# A nanobody against ApaG, swap by swap

The starting design is a nanobody (VHH) that sits across several strands and neighbouring loops of ApaG, a protein from Gammaproteobacteria. Every structure and binding change here is computed, not measured.

Target: MNTAQLKLQQSIEVKVQPRYLPEHSNEELAEYTFAYTVRIANNSEQSVQLLARHWIITDGNNTIREVEGEGVVGQQPDIMPGESYSYSSGAILSTKTGTMEGSYKMRSFEGVDFNAIIEPFGLVHPNSLQ

Starting nanobody: QVQLQESGGGLVQAGGSLRLSCTYSGQASIIVAMGWFRQAPGKERETVATISLIGGSTQYADAVKGRFTISRDNAKDTVYLEMNSLKPEDTAVYYCASYSVRKGVNDHLNWGQGTQVTVSS

Computed backbone of the complex, before any changes:
């Protein structure tokens, strides 16, 4: 990773807020549905485009799944300097707890490809908090 | 599988209005977002408007901002596209699409059959 890529990566802030969706879950079938809202802030001086996502999901049994795909919710947004892009999606776990982490593949308008980092966050059913 | 049924297309004069409807069904999936897309002859399919079914936020293509409104009615499992101040450039086949989640992280995009909108000058 070169200096330009590192500067771009450090300038993209990714914040995620998860929440449990009881109305979309089925505890009898061990289907625990979580929504998560992602905010991606571009603190660089260049416009950037989100091209792809890579998720690493670890459930409460330590089973790991990876998901890769183009875009987010069918979109590959451009994010102008000083602006943010937000979207919501969901995950269905077989366990009451788990974690998600990963990255977005991004491209600056000058043509530099880089990753925006998604720091690990928890998916936790309310009854697991005690 | 999510199933999508569009309706409400037709022929309208420039400056007129139409309301498109998309009814969705499917019990094996959780729909997190819906959208309207369009494709004019000889052109690529493009996004018109999207709505989150989780938080209700909306997004619009620049060409339709201020003229089109996407909304939902959860009681009827339906998403609408209110199209006002229509222009001949809005002539296209309009497609409803859903973004659904199944067990695990899933970002599967499902398409409707499309409904023709024709705007005459």
């Amino acid at each position: 990773m070169n200096t330009a890529q590192l500067k771009l990566q450090q300038s993209i802030e990714v914040k995620v807020q998860p929440r449990y969706l009881p109305e979309h879950s089925n505890e009898e079938l061990a289907e625990y549905t979580f929504a998560y809202t992602v905010r991606i802030a571009n603190n660089s001086e260049q416009s950037v485009q989100l091209l792809a996502r890579h998720w690493i999901i670890t459930d409460g049994n330590n089973t790991i799944r990876e998901v890769e795909g183009e875009g987010v919710v069918g979109q590959q947004p451009d994010i102008m300097p000083g602006e943010s892009y937000s979207y919501s999606s969901g995950a269905i776990l077989s366990t009451k707890t788990g974690t998600m982490e990963g990255s977005y593949k991004m491209r600056s308008f000058e043509g530099v490809d880089f990753n925006a980092i998604i720091e690990p966050f928890g998916l936790v059913h309310p009854n697991s908090l005690q | 599988q999510v199933q999508l049924q569009e309706s409400g297309g037709g022929l309208v004069q420039a400056g007129g209005s139409l309301r498109l409807s998309c009814t969705y069904s499917g019990q094996a999936s959780i729909i997190v977002a819906m959208g309207w897309f369009r494709q004019a002859p000889g052109k690529e399919r493009e996004t018109v408007a999207t709505i989150s079914l989780i938080g209700g936020s909306t997004q619009y293509a620049d060409a339709v901002k201020g003229r089109f409104t996407i909304s939902r009615d959860n009681a009827k499992d339906t998403v609408y596209l209110e199209m006002n101040s229509l222009k001949p450039e809005d002539t296209a086949v309009y497609y409803c699409a859903s973004y659904s989640v199944r067990k695990g992280v899933n970002d599967h995009l499902n398409w409707g059959q499309g409904t023709q909108v024709t705007v005459s000058s």

Numbering runs sequentially along each chain, and residues are the nanobody's unless marked as the target's. In CDR1, I30 rests on target H24 and V32 on target S89. Framework T47 meets target Q75. In CDR2, I54 covers target A35, S88 and S89, while Q59 hydrogen-bonds to target Y85. CDR3 sets Y99 against target V73, lays V101 along target G90, A91 and I92, and forms a salt bridge from D107 to target R53. Each mutant is made from, and compared with, the best design so far, called the parent.

## The CDRs across the target's strands

The binder is altered by I30→F + S57→K + D107→E, and its predicted grip tightens greatly. F30 reaches beyond target H24 to L21 and T33. K57 hydrogen-bonds to the backbone of target S86, where serine had no lasting contact. The longer E107 keeps the salt bridge and adds a hydrogen bond to target S89, while K103 finds the backbone of target A30. Extra reach plausibly helps, though no single swap can take the credit. This mutant becomes the parent.

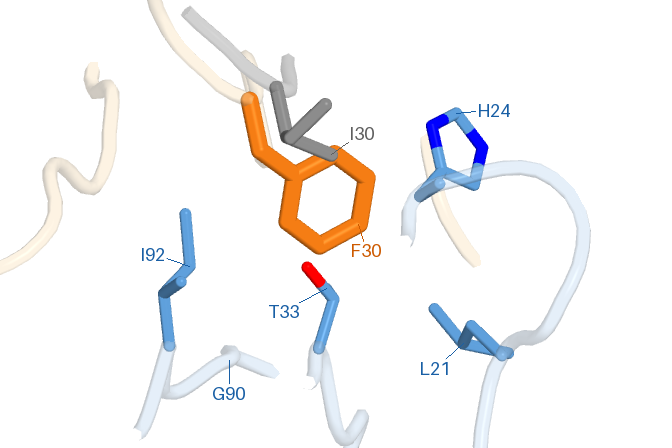
I30→F beside target L21, H24 and T33, with the old side chain gray, the new one orange and target residues blue. Dashes in these pictures mark polar contacts in a single prediction; only those that persist from model to model count as bonds in the text.

The expectation is that Y99→N + R102→N + G104→N weakens binding. N99 still meets target V73 but loses target G74, which the parent's ring covers. N102 and N104 only graze the surface, and K103 gains a backbone hydrogen bond to target R65. The missing ring is a likely cost, but the swaps are not separated. The parent stays.

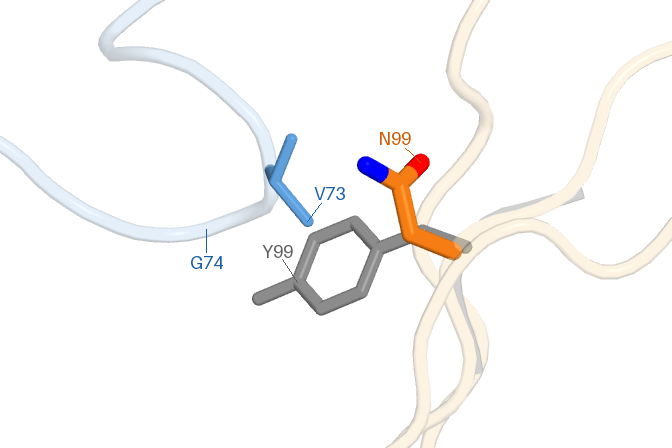
Y99→N beside target V73 and G74.

The V32→Y + V101→K + G104→L change seems, in the model, to hurt badly. Y32 finds nothing beyond target S89. K101 hydrogen-bonds to the backbone of target G90 but loses target A91, and brings charge to a nonpolar patch. L104 leans on target R65 and pairs its backbone with that of target I92. Meanwhile K103 lets go of target A30 and I92, and E107 of target S89, suggesting that the added bulk displaces CDR3.

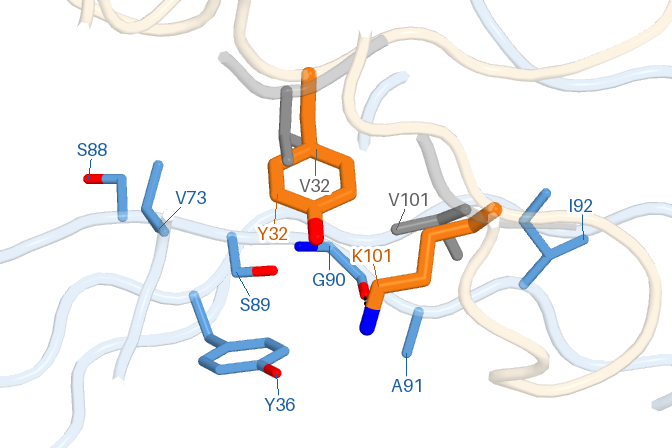
V101→K and V32→Y near target S89, G90, A91 and I92.

## CDR1 and the patch around target H24

Consider F30→K, which is predicted to hurt binding severely. Lysine leaves target L21, H24 and T33, turning to form a salt bridge with target E31 and lie against target I92. New hydrogen bonds also run from the S29 backbone to target H24 and from N106 to target Y36 and R53. This lone swap shows that position 30 matters, and the polar gains apparently cannot replace the ring's packing.

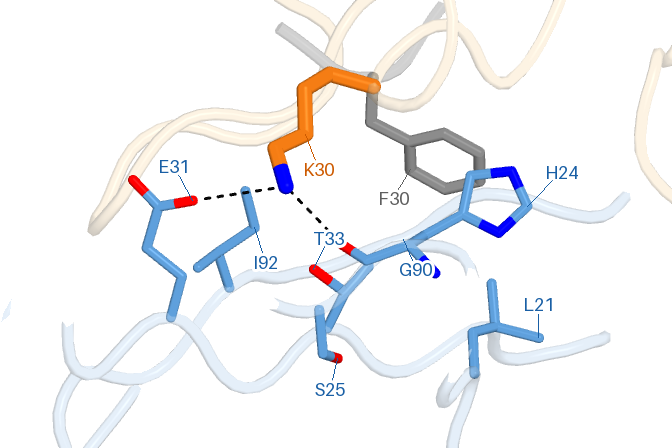
F30→K among target L21, H24, E31, T33 and I92.

The F30→M + Y99→L + G104→V mutant, set against the parent, is a far weaker predicted binder. M30 loses target T33, and L99 loses target G74. V104 gains packing against target I57 and R65 and a backbone hydrogen bond to target I92. Other contacts shuffle: Q59 moves its hydrogen bond from target Y85 to the target S86 backbone, and K103 leaves target A30 and E31. Hydrophobicity alone may be a poor substitute for flat rings, although V104 could share the blame.

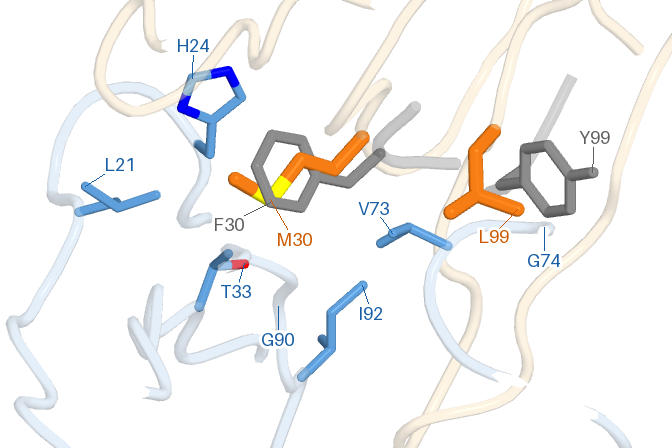
F30→M and Y99→L with target L21, H24, T33, V73 and G74.

## CDR3 between target V73 and I92

If Y99→F is introduced, binding is expected to improve. Both rings lie on target V73 and G74, so the contacts do not explain the gain. The only chemical difference is the hydroxyl, which may be costly to strip of water at this nonpolar spot. F99 is carried forward.

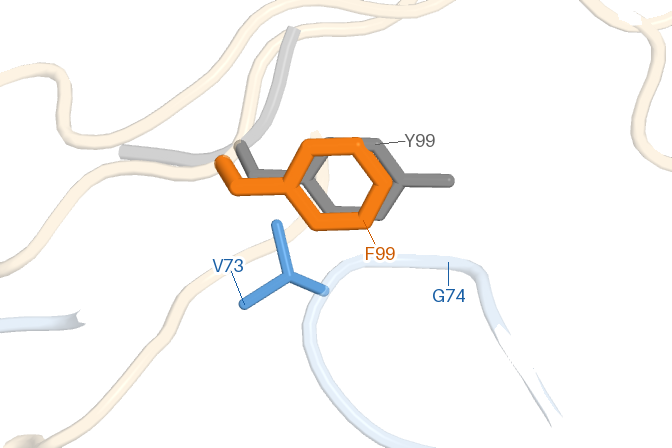
Y99→F beside target V73 and G74.

The binder is altered by V101→F + V105→T, and its modelled grip loosens sharply. F101 adds target A91 to the parent valine's contacts with target G90 and I92. Position 105, which only brushed target V67, now hydrogen-bonds through its backbone to target R65. Farther away, T47 loses its bond to the target G74 backbone, and Q59 comes off target Q75. A larger residue at 101 may lever that side of the interface away.

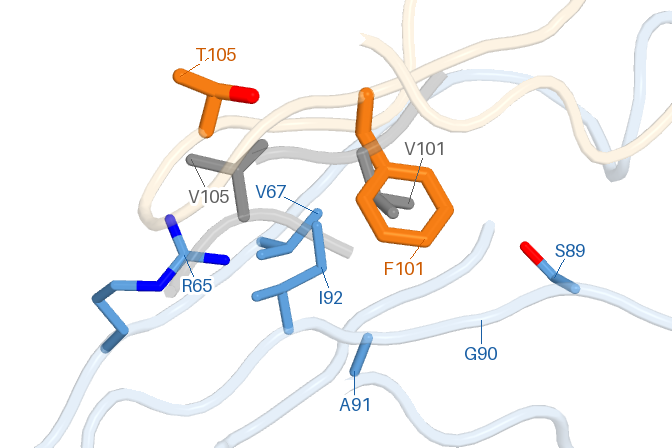
V101→F and V105→T near target R65, V67, G90, A91 and I92.

The prediction is that V101→Y + E107→Y weakens binding greatly. Y101 keeps valine's packing and adds hydrogen bonds to target S89 and the target G90 backbone. Y107 still touches and hydrogen-bonds to target R53, but the salt bridge and the contacts with target V73 are gone. Q59 and K103 also lose hydrogen bonds. Removing the charge partner of an arginine is a plausible cost, as is crowding at 101.

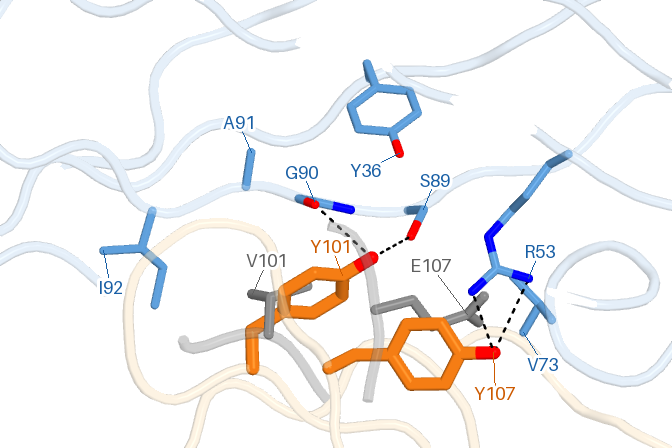
V101→Y and E107→Y with target R53, V73, S89, G90 and I92.

The R102→A + L109→V change seems to help predicted binding. Position 102 only skims target I92 before and after, and 109 has no persistent contact either way, so the contacts offer no explanation. Shedding a positive charge near a surface carrying target R53 and R65 might help, as might a change in loop shape. Both swaps join the parent.

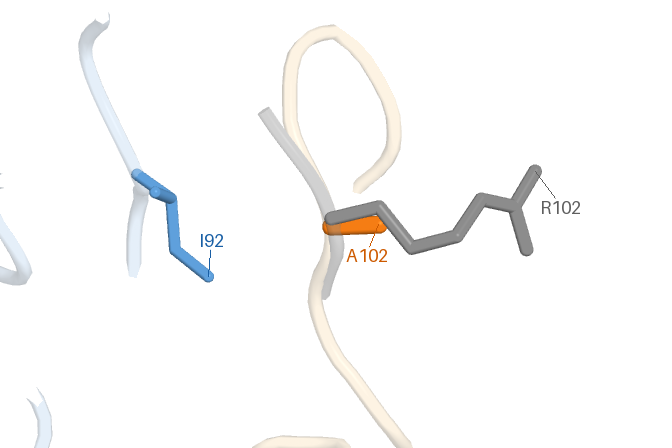
R102→A beside target I92.

Take Q59→N + K103→G + G104→R, which is computed to hurt binding. The shorter N59 holds target Y85 but no longer reaches target Q75. G103 gives up lysine's hydrogen bond to the target A30 backbone and its packing against target E31, I92 and S94. R104 lies against target R65, bringing like charges together. Any of these could contribute.

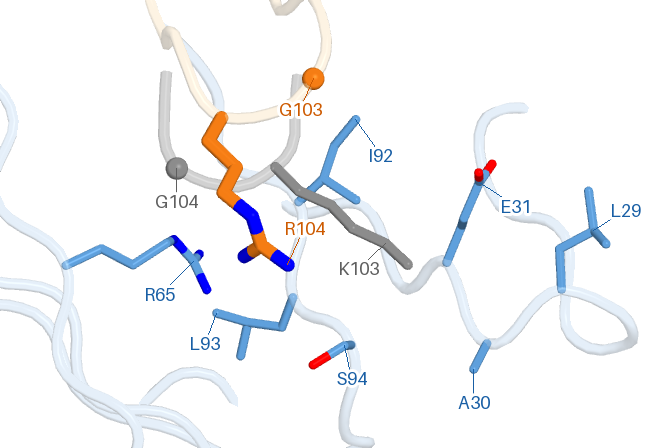
K103→G and G104→R near target A30, E31, R65, I92 and S94.

## CDR1, CDR2 and the surface around target S89

The F30→V + A102→G mutant is modelled as a much weaker binder than the parent. V30 keeps target H24 and T33 but falls short of target L21. G102, like alanine, hardly meets target I92. Reduced coverage at 30 fits the earlier mutants, though glycine may also make CDR3 floppier.

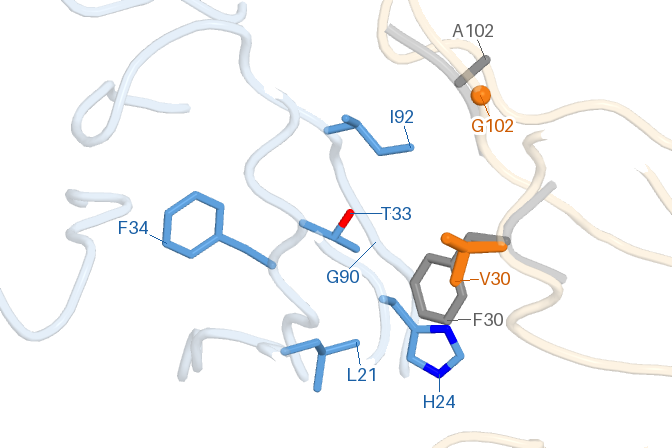
F30→V and A102→G with target L21, H24, T33 and I92.

If A28→G + Q59→D + N106→G is introduced, binding is predicted to improve. Position 28 remains without a stable contact, and D59 keeps glutamine's contacts with target Q75 and Y85. G106 drops the hydrogen bonds to target Y36 and R53, while E107 leaves target V73 and stops packing against target R53, though their salt bridge survives. These contacts do not account for the gain. Added negative charge or backbone freedom might. All three swaps are kept.

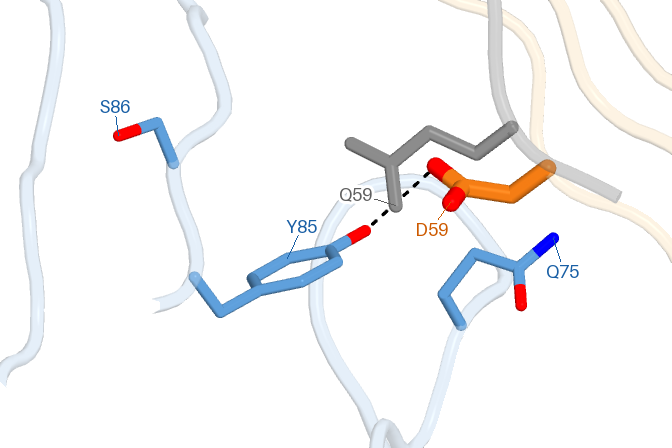
Q59→D beside target Q75, Y85 and S86.

The binder is altered by V32→W, which loosens its predicted grip. Tryptophan extends from target S89 onto target V73 and G90, and F30 and E107 gain some packing. However, A33 comes off target V73, T50 stops packing against target Q75, and I54 leaves target S89. The large ring appears to win its contacts at its neighbours' expense.

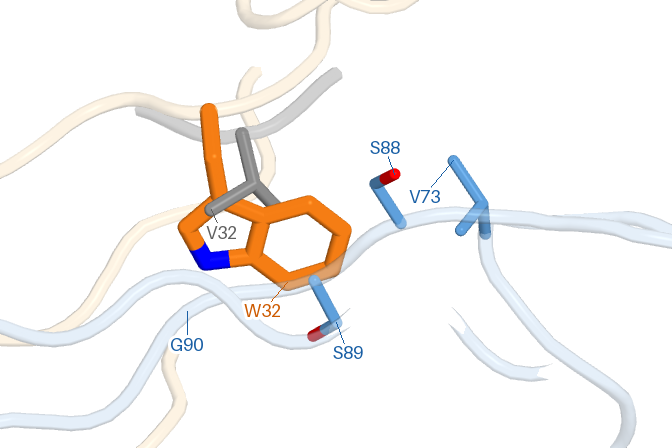
V32→W among target V73, S88, S89 and G90.

The expectation is that V32→I + T50→S + G104→R weakens binding by a wide margin. I32 meets target S89 just as valine does. S50 retains the hydrogen bond to target Q75 but, lacking threonine's methyl, loses the packing against target G74 and Q75. R104 hydrogen-bonds through its backbone to target R65 while again placing positive charges close together. Lost packing and repulsion are both plausible causes.

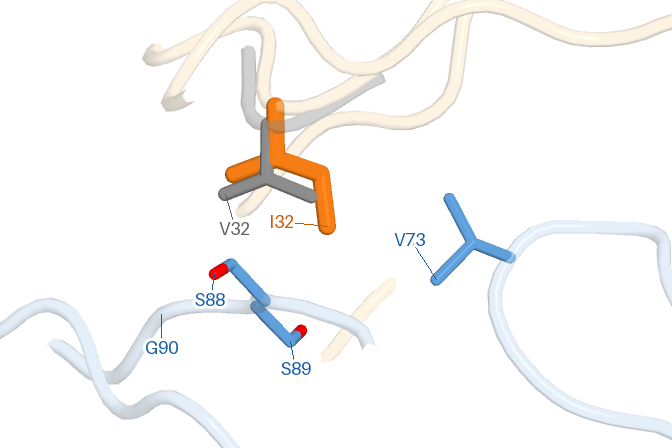
V32→I among target V73, S88, S89 and G90.

The G28→S + F30→L + F99→H change seems to hurt computed binding heavily. S28, like glycine, makes no lasting contact. L30 holds only target H24, losing target L21 and T33, and the smaller, more polar H99 loses target G74. Both phenylalanine sites are less well covered, which probably explains the drop. The parent stays.

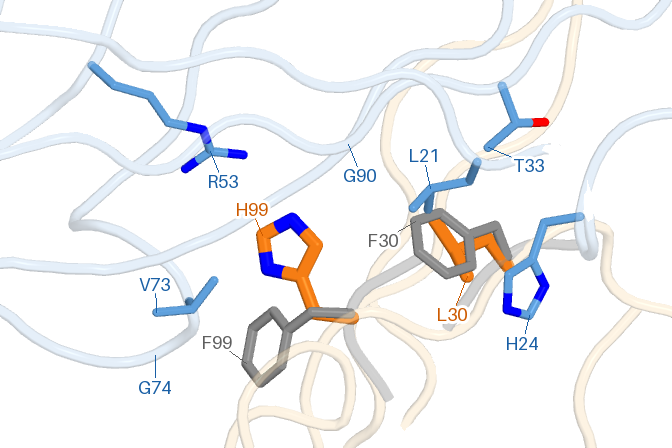
F30→L and F99→H with target L21, H24, T33, V73 and G74.

## The whole interface

The best design carries A28→G + I30→F + S57→K + Q59→D + Y99→F + R102→A + N106→G + D107→E + L109→V. It is predicted to bind far better than the start, and its interface is modelled with confidence.

Final nanobody: QVQLQESGGGLVQAGGSLRLSCTYSGQGSFIVAMGWFRQAPGKERETVATISLIGGKTDYADAVKGRFTISRDNAKDTVYLEMNSLKPEDTAVYYCASFSVAKGVGEHVNWGQGTQVTVSS

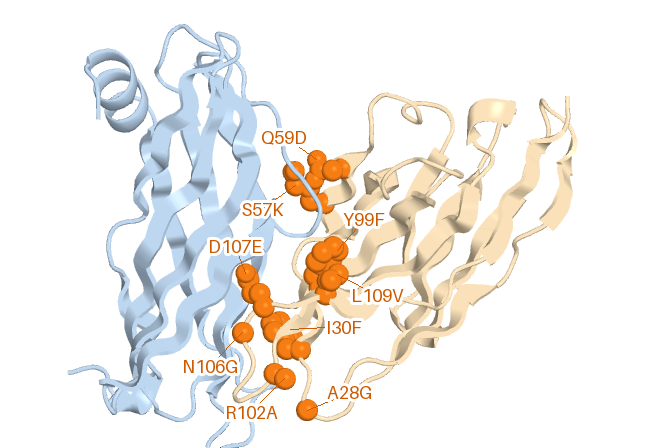
The final complex, with ApaG pale blue, the nanobody pale orange and side chains that differ from the start as orange spheres.

Against ApaG, the predictions favor phenylalanine at 30, spanning target L21, H24 and T33, and at 99, covering target V73 and G74. They prefer compact valines at 32 and 101, along target S89 to I92. Single swaps support the choices at 30, 32 and 99, while the other preferences rest on combined mutants.

Around this core, the favored design has an acidic E107 paired with target R53, T50 and D59 by target Q75 and Y85, and long lysines at 57 and 103 reaching the target's backbone. Small residues suit 102 and 106, and every mutant replacing G104 fares worse. The predictions argue against giving up either phenylalanine, enlarging 32 or 101, placing positive charge beside target R65, and trading established packing for extra hydrogen bonds.